Target, protein TonB from Enterobacterales: MVKSLLFWAVLLITACSNQTNNQNSAIPKQLIVTAPAYPAYAAANRITGYVKFDYDVGADGKVSEMRIIDSKPRFLFEDAVVKAVSQWRFENNKPYHGLHKSVFFRINYDPGMNKITKVLR

Starting binder, a 70-residue minibinder: SEEEEVELLYRLLVEYLERQGDEYFLRELRRMRREGRASKEAYRRLVERILAANPSAGFRAETDGEPKGQ

The two are predicted to dock like this:
Amino acid sequence: MVKSLLFWAVLLITACSNQTNNQNSAIPKQLIVTAPAYPAYAAANRITGYVKFDYDVGADGKVSEMRIIDSKPRFLFEDAVVKAVSQWRFENNKPYHGLHKSVFFRINYDPGMNKITKVLR
Amino acid sequence: SEEEEVELLYRLLVEYLERQGDEYFLRELRRMRREGRASKEAYRRLVERILAANPSAGFRAETDGEPKGQ
Repeated sequence: MVKSLLFWAVLLITACSNQTNNQNSAIPKQLIVTAPAYPAYAAANRITGYVKFDYDVGADGKVSEMRIIDSKPRFLFEDAVVKAVSQWRFENNKPYHGLHKSVFFRINYDPGMNKITKVLR
Repeated sequence: SEEEEVELLYRLLVEYLERQGDEYFLRELRRMRREGRASKEAYRRLVERILAANPSAGFRAETDGEPKGQ
């Protein structure tokens, strides 16, 4: 018991020295990619935009932290992106800090709906 | 004029919903018109409901590809 605690303390010190960067680690492979839902209000009003963010992947293969860098317009698309990112999964045991992703909310072409939303605008 | 826009929206919505085969929203649209609830804002709310029920209807969120390191 006591020997195990001392070994853990030493290992923790060594691990702490390695945590400040990604250590030549490969970028973890993304296993589940959930796309954000296009908010219905934004689609009906032809509002496009983007959310740009950094994120970290933990050893459990989940996003451990997300940092929104920029979004346009503000307060419209962020929640959809946060919800999607919470469902993302990566390879286990490949923690990685400082990944970057952009999500763009664009109009996909449908002539009928495009005409309708242009009049609504 | 707003009246012209409301008439145009009705025609475009009928055309769209008929092409999609969406009988539920066609009935809603026709009911709104019969009941005198045909306004630009009412049609905006109807479109929001149509898009919520059919999330792939012409609008998509796209990511920029594979994850990137800094």

The site has two parts. The binder's helices 1 and 3 lie against a TonB helix bearing Met113, Ile116, Val119 and Leu120. The binder's strand pairs with the TonB backbone at Ser102, Phe104 and Arg106, with side chains reaching toward TonB Pro36, Tyr38 and Ala43. All structures and binding changes here are computed, and none has been checked by measurement. Each round mutates the incumbent, meaning the best binder so far.

Round 1 makes F59L and R60D on the strand. Phe59 packs against TonB Tyr38, Ala43, Ile107 and Thr117, while Arg60 makes a backbone hydrogen bond to TonB Arg106 and touches Asn108. Modeling suggests that affinity is roughly retained, so the start remains the incumbent. The pose shifts: Leu59 moves to TonB Pro36 and Val103, and Asp60 meets Phe104 and forms a salt bridge with Arg106. The new contacts may simply offset the lost ones.

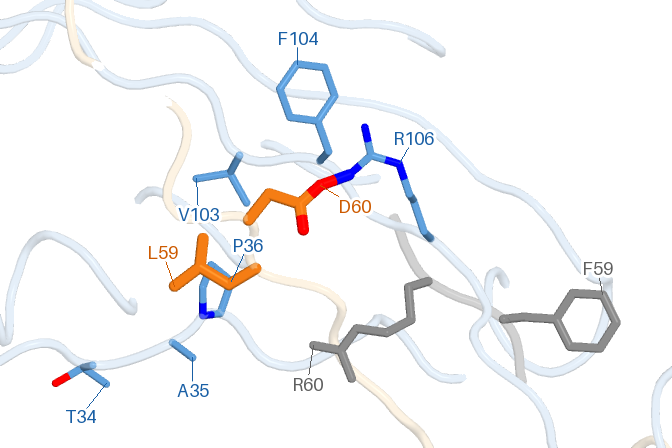
F59L and R60D near TonB Pro36, Val103, Phe104 and Arg106, with the old binder laid onto the new pose, old side chains gray, new ones orange and target residues blue. Each close-up shows one of several predicted models, with close polar atoms joined by dashes; the discussion ignores those that don't recur across predictions.

Round 2 tries E5S and L8M in helix 1, where both original residues rest on TonB Val119. Predicted binding stays put, and neither mutation is kept. Met8 still covers Val119, while Ser5 hardly reaches it, suggesting a tolerant edge of the interface.

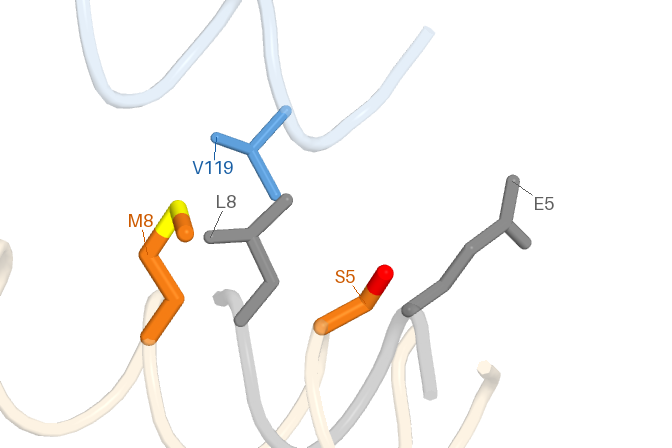
E5S and L8M beside TonB Val119.

Round 3 is T63V, at a strand threonine that only grazes TonB Lys101, Ser102 and Val103. The modeled interface is plausibly more stable, and this becomes the incumbent. Val63 packs against TonB Trp88 and Lys101, and the binder's Asp64 gains a salt bridge to that lysine. Swapping a hydroxyl for a methyl keeps the branched shape that strands like and probably suits the nonpolar tryptophan ring better.

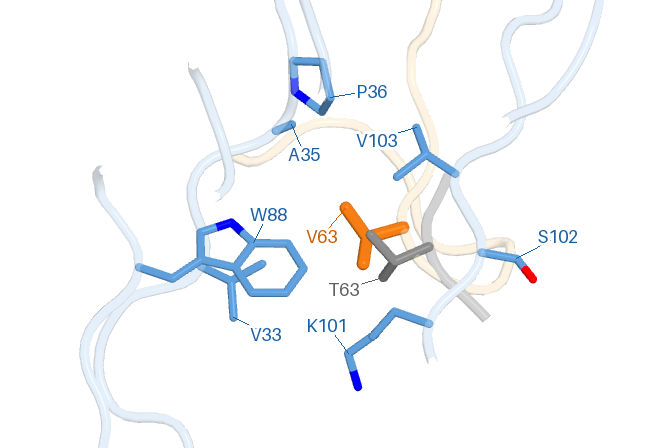
T63V among TonB Val33, Trp88, Lys101 and Val103.

Round 4 pairs F59P with R60H. Phe59 sits against TonB Tyr38, Ala43 and Ile107, and Arg60 pairs with the backbone of TonB Arg106. Modeling suggests a gain in affinity, so both are carried forward. Pro59 keeps the same partners, and His60 adds packing on Arg106 to the backbone bond. Proline may stiffen the strand's entrance, and histidine may ease repulsion between arginines, but their contributions cannot be separated.

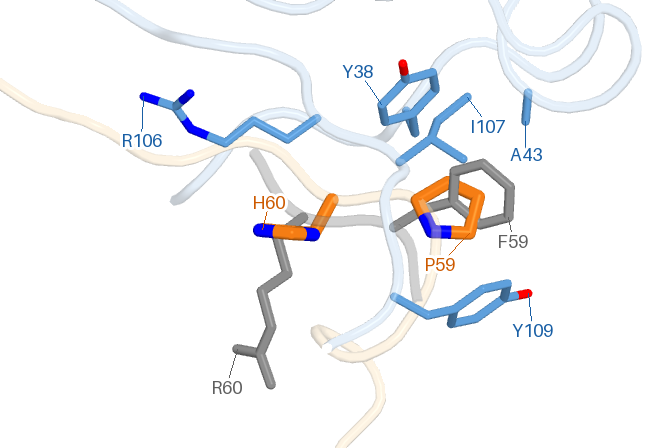
F59P and R60H with TonB Tyr38, Ala43, Arg106 and Ile107.

Round 5 combines Y43F and L51F in helix 3 with E66Q in the tail. The binder's Tyr43 grazes TonB Leu120, Leu51 packs on TonB Met113, and Glu66 brushes TonB His100. Predicted binding goes up, and all three join the incumbent. Phe43 remains marginal, Phe51 stays on Met113, and Gln66 has no lasting partner. Aromatic rings often pack well against methionine, but the contacts do not explain the gain, and some elsewhere are lost.

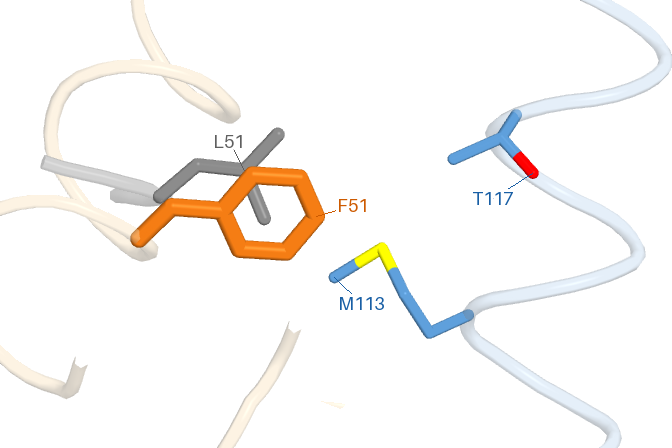
L51F by TonB Met113 and Thr117, with the old binder laid onto the new pose.

Round 6 restores the original strand with P59F, H60R and V63T. Pro59 contacts TonB Tyr38, Ala43 and Ile107, His60 lies on Arg106, and Val63 touches Val33, Trp88 and Lys101. The modeled interface is plausibly far less stable, and the incumbent holds. In a shifted pose, Phe59 adds TonB Arg46 and Arg60 adds a hydrogen bond to Asn108, but Thr63 retains only Lys101. Losing valine's nonpolar packing is probably part of the cost.

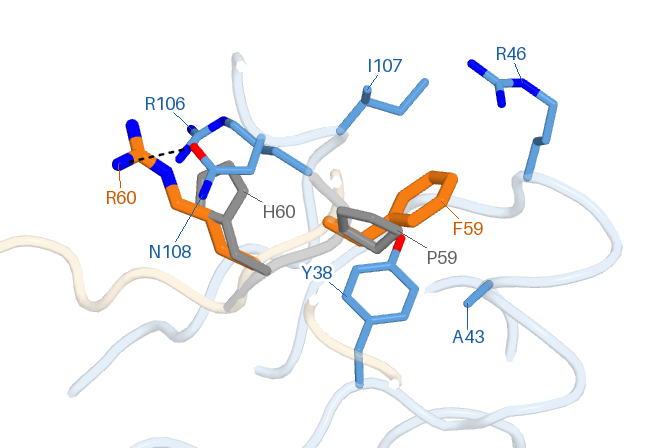
P59F and H60R near TonB Tyr38, Arg46, Arg106 and Asn108.

Round 7 tests A61I, at a strand alanine tucked against TonB Pro36 and Phe105. Modeling suggests a large loss of affinity, so alanine stays. Ile61 additionally reaches TonB Ala37 and Tyr38, but the binder's Val63 loses Trp88 and its Val47 loses Met113. The bulkier side chain probably acts as a wedge, disturbing the fit on either side.

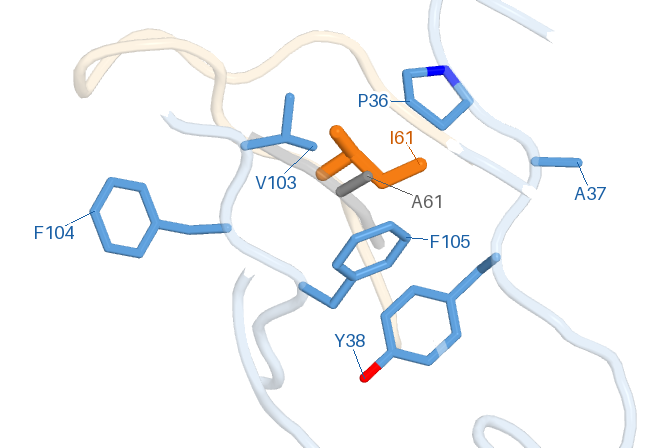
A61I beside TonB Pro36, Ala37, Tyr38 and Phe105.

Round 8 is P59Y, replacing the proline that lies against TonB Tyr38, Ala43 and Ile107. Predicted binding drops sharply, and proline is retained. Tyr59 touches the same residues and the binder's Gly58 gains a backbone bond to TonB Asn108, while Val47 again leaves Met113. Proline's compact, rigid ring may matter more than which residues it touches.

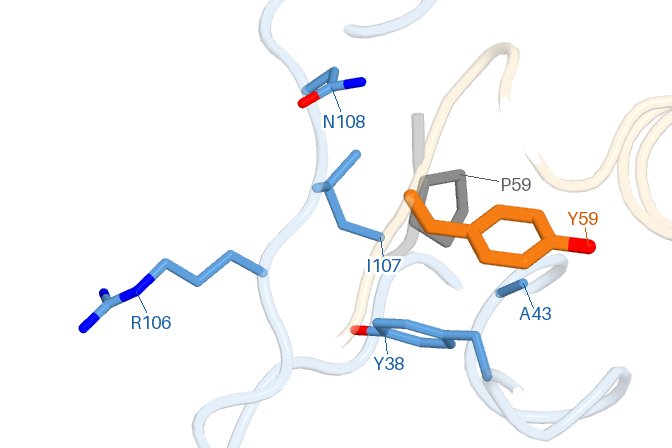
P59Y with TonB Tyr38, Ala43, Ile107 and Asn108.

Round 9 makes E5D and F51Y, at helix residues resting on TonB Val119 and Met113 respectively. The modeled interface is plausibly less stable, and both are discarded. Each new residue keeps its partner, so the contacts offer no explanation. A hydroxyl may be unwelcome beside methionine, or aspartate may weaken helix 1.

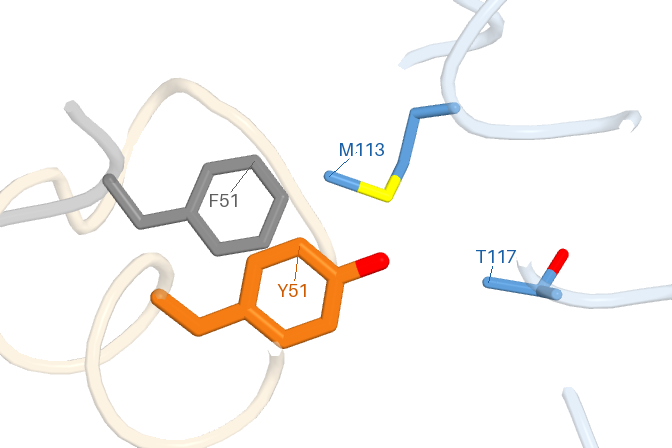
F51Y next to TonB Met113 and Thr117.

Round 10 combines S56A, P59F and V63T. The backbone of loop residue Ser56 hydrogen bonds to TonB Asn108, Pro59 occupies the Tyr38 patch, and Val63 packs on Val33, Trp88 and Lys101. Modeling suggests much weaker affinity, leaving the incumbent in place. Ala56 loses the hydrogen bond, Phe59 adds TonB Arg46, and Thr63 keeps only Lys101. His60 also stops packing on TonB Arg106, so histidine apparently cannot carry the strand alone.

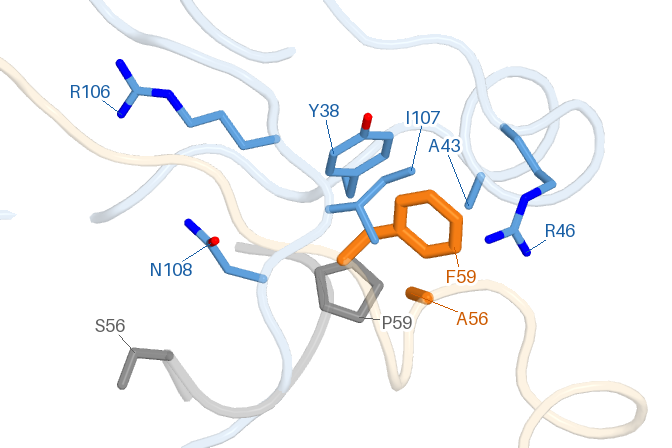
S56A and P59F near TonB Tyr38, Ala43, Arg46 and Asn108.

Round 11 brings E5H, R19K and P59N. Glu5 touches TonB Val119, Arg19 in helix 1 forms a salt bridge with TonB Asp110, and Pro59 sits by Tyr38, Ala43 and Ile107. Predicted binding falls steeply, and nothing is kept. The variant has no reliable modeled placement, so its contacts cannot be read. Polar, more flexible asparagine at position 59 is one suspect.

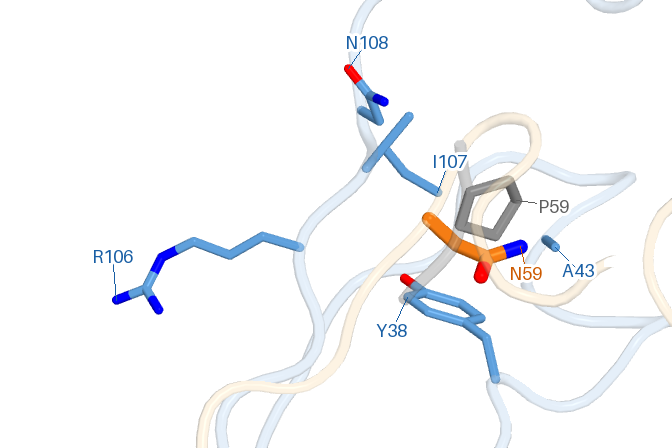
P59N with TonB Tyr38, Ala43 and Ile107.

Round 12 tries A57V, E62Q and K68P. Loop residue Ala57 skims TonB Asn108 and Met113, and Lys68 has no regular partner. Glu62 pairs with the backbone of TonB Phe104, and both packs and forms a salt bridge with Arg106. The modeled interface is plausibly much less stable, so the incumbent stands. Val57 and Pro68 add no contacts, while Gln62 keeps the backbone pairing but offers Arg106 only a hydrogen bond. The lost charge pair is the likeliest cause.

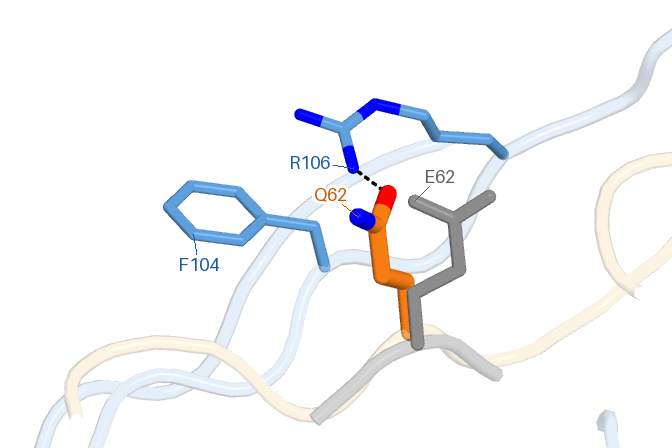
E62Q by TonB Phe104 and Arg106.

Round 13 couples R19E with E62Q, at the residues forming salt bridges to TonB Asp110 and Arg106 respectively. Modeling suggests a major loss of affinity, and neither is adopted. Glu19 has no stable contact, as might be expected of an acid facing an aspartate, and Gln62 again only hydrogen bonds to Arg106. Both charges may matter, though neither mutation is tested alone.

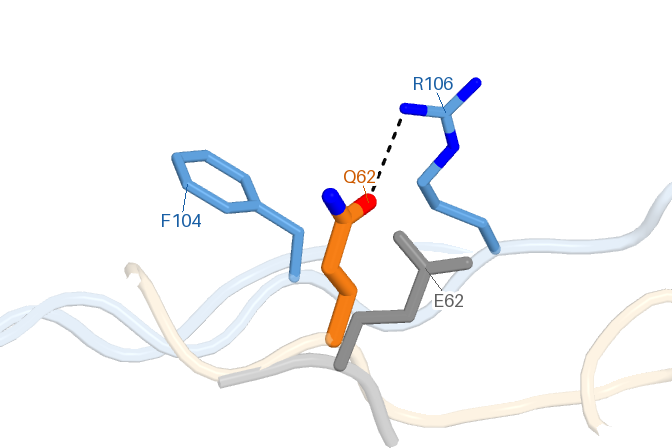
E62Q alongside TonB Phe104 and Arg106.

Round 14 is K68E, at a tail lysine with no persistent target contact. Predicted binding is about unchanged, and the incumbent remains. Glu68 just brushes TonB Lys29, probably too loosely for the charge reversal to count.

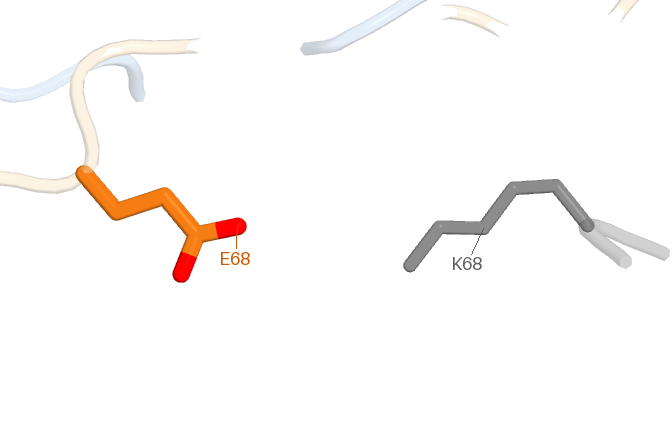
K68E with the old binder laid onto the new pose and no target residue close enough to draw.

Round 15 tests Y16H in helix 1, where the tyrosine packs on TonB Asp110, Met113 and Ile116. The modeled interface is plausibly far less stable, so tyrosine stays. His16 has the same partners, but its smaller, more polar ring probably covers the methionine and isoleucine less well.

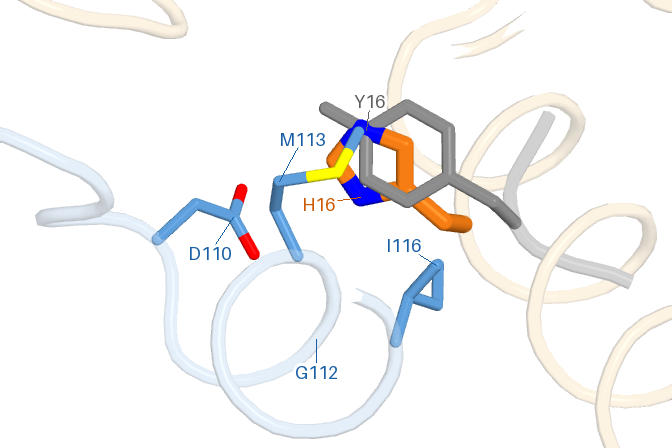
Y16H against TonB Asp110, Gly112, Met113 and Ile116.

Round 16 makes Y16R and H60L. Tyr16 covers that same patch, and His60 packs on TonB Arg106 and bonds to its backbone. Modeling suggests a severe loss of affinity, and both are dropped. No dependable pose emerges. A charged side chain on a largely nonpolar patch would fit the Y16H result, although Leu60 may contribute.

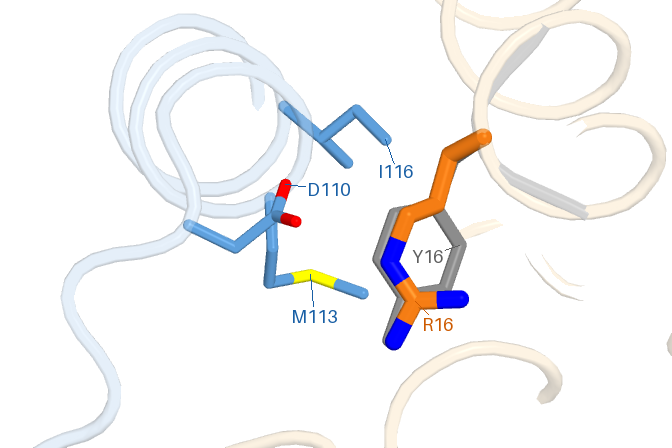
Y16R near TonB Asp110, Met113 and Ile116, with the variant laid onto the earlier design's pose.

Round 17 changes helix 3 with R44N, V47T and F51Y. Arg44 hydrogen bonds to the backbone of TonB Leu120, Val47 packs on Met113 and Leu120, and Phe51 rests on Met113. Predicted binding goes down heavily, and the incumbent is unchanged. The shorter Asn44 loses its hydrogen bond, and the binder's Arg19 loses its salt bridge. Thr47 and Tyr51 keep their partners, with Tyr51 also bonding to TonB Thr117. That new bond apparently cannot offset the losses and the added polarity on a greasy surface.

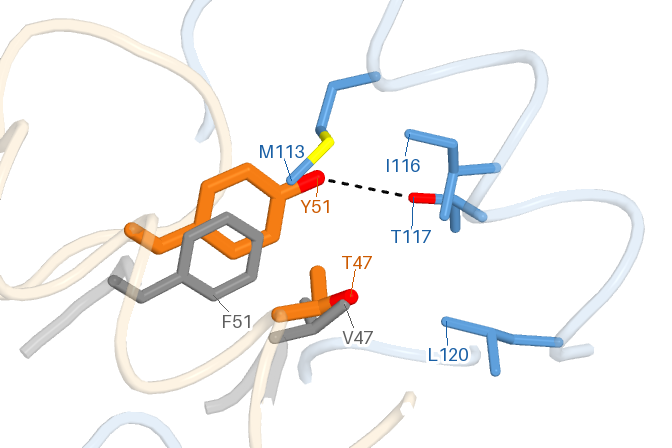
V47T and F51Y by TonB Met113, Ile116, Thr117 and Leu120, with the old binder laid onto the new pose.

The best design overall comes from round 5 and carries Y43F, L51F, F59P, R60H, T63V and E66Q. It is predicted to bind far better than the start, with a confidently modeled interface.

Final binder: SEEEEVELLYRLLVEYLERQGDEYFLRELRRMRREGRASKEAFRRLVERIFAANPSAGPHAEVDGQPKGQ

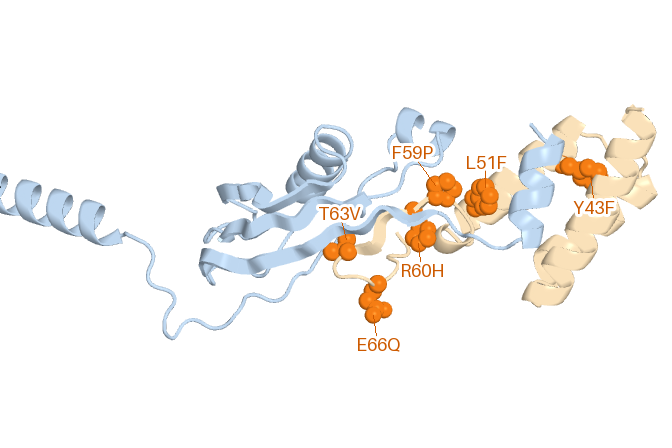
The final complex, with TonB pale blue, the binder pale orange and side chains that differ from the start as orange spheres.

Against the TonB helix, the predictions favor nonpolar cover for Met113, Ile116 and Leu120, supplied by the binder's Leu9, Leu12, Leu13, Tyr16, Val47 and Phe51. The leucines at 9, 12 and 13 are untested, whereas position 16 clearly prefers tyrosine to histidine. Around the rim, the binder's Arg19 faces TonB Asp110, and its Lys40 and Arg44 reach the target backbone.

Along the strand, the predictions favor intact backbone pairing, proline at 59, a small residue at 61 and valine at 63 against TonB Trp88. Histidine at 60 and glutamate at 62 appear to suit TonB Arg106, though that evidence comes from combined mutations. They argue against bulk at 59 or 61, added polarity on the helix-facing surface, and removing the charge pairs. Position 68 looks tolerant of charge, and extra contacts alone are a poor guide to predicted affinity.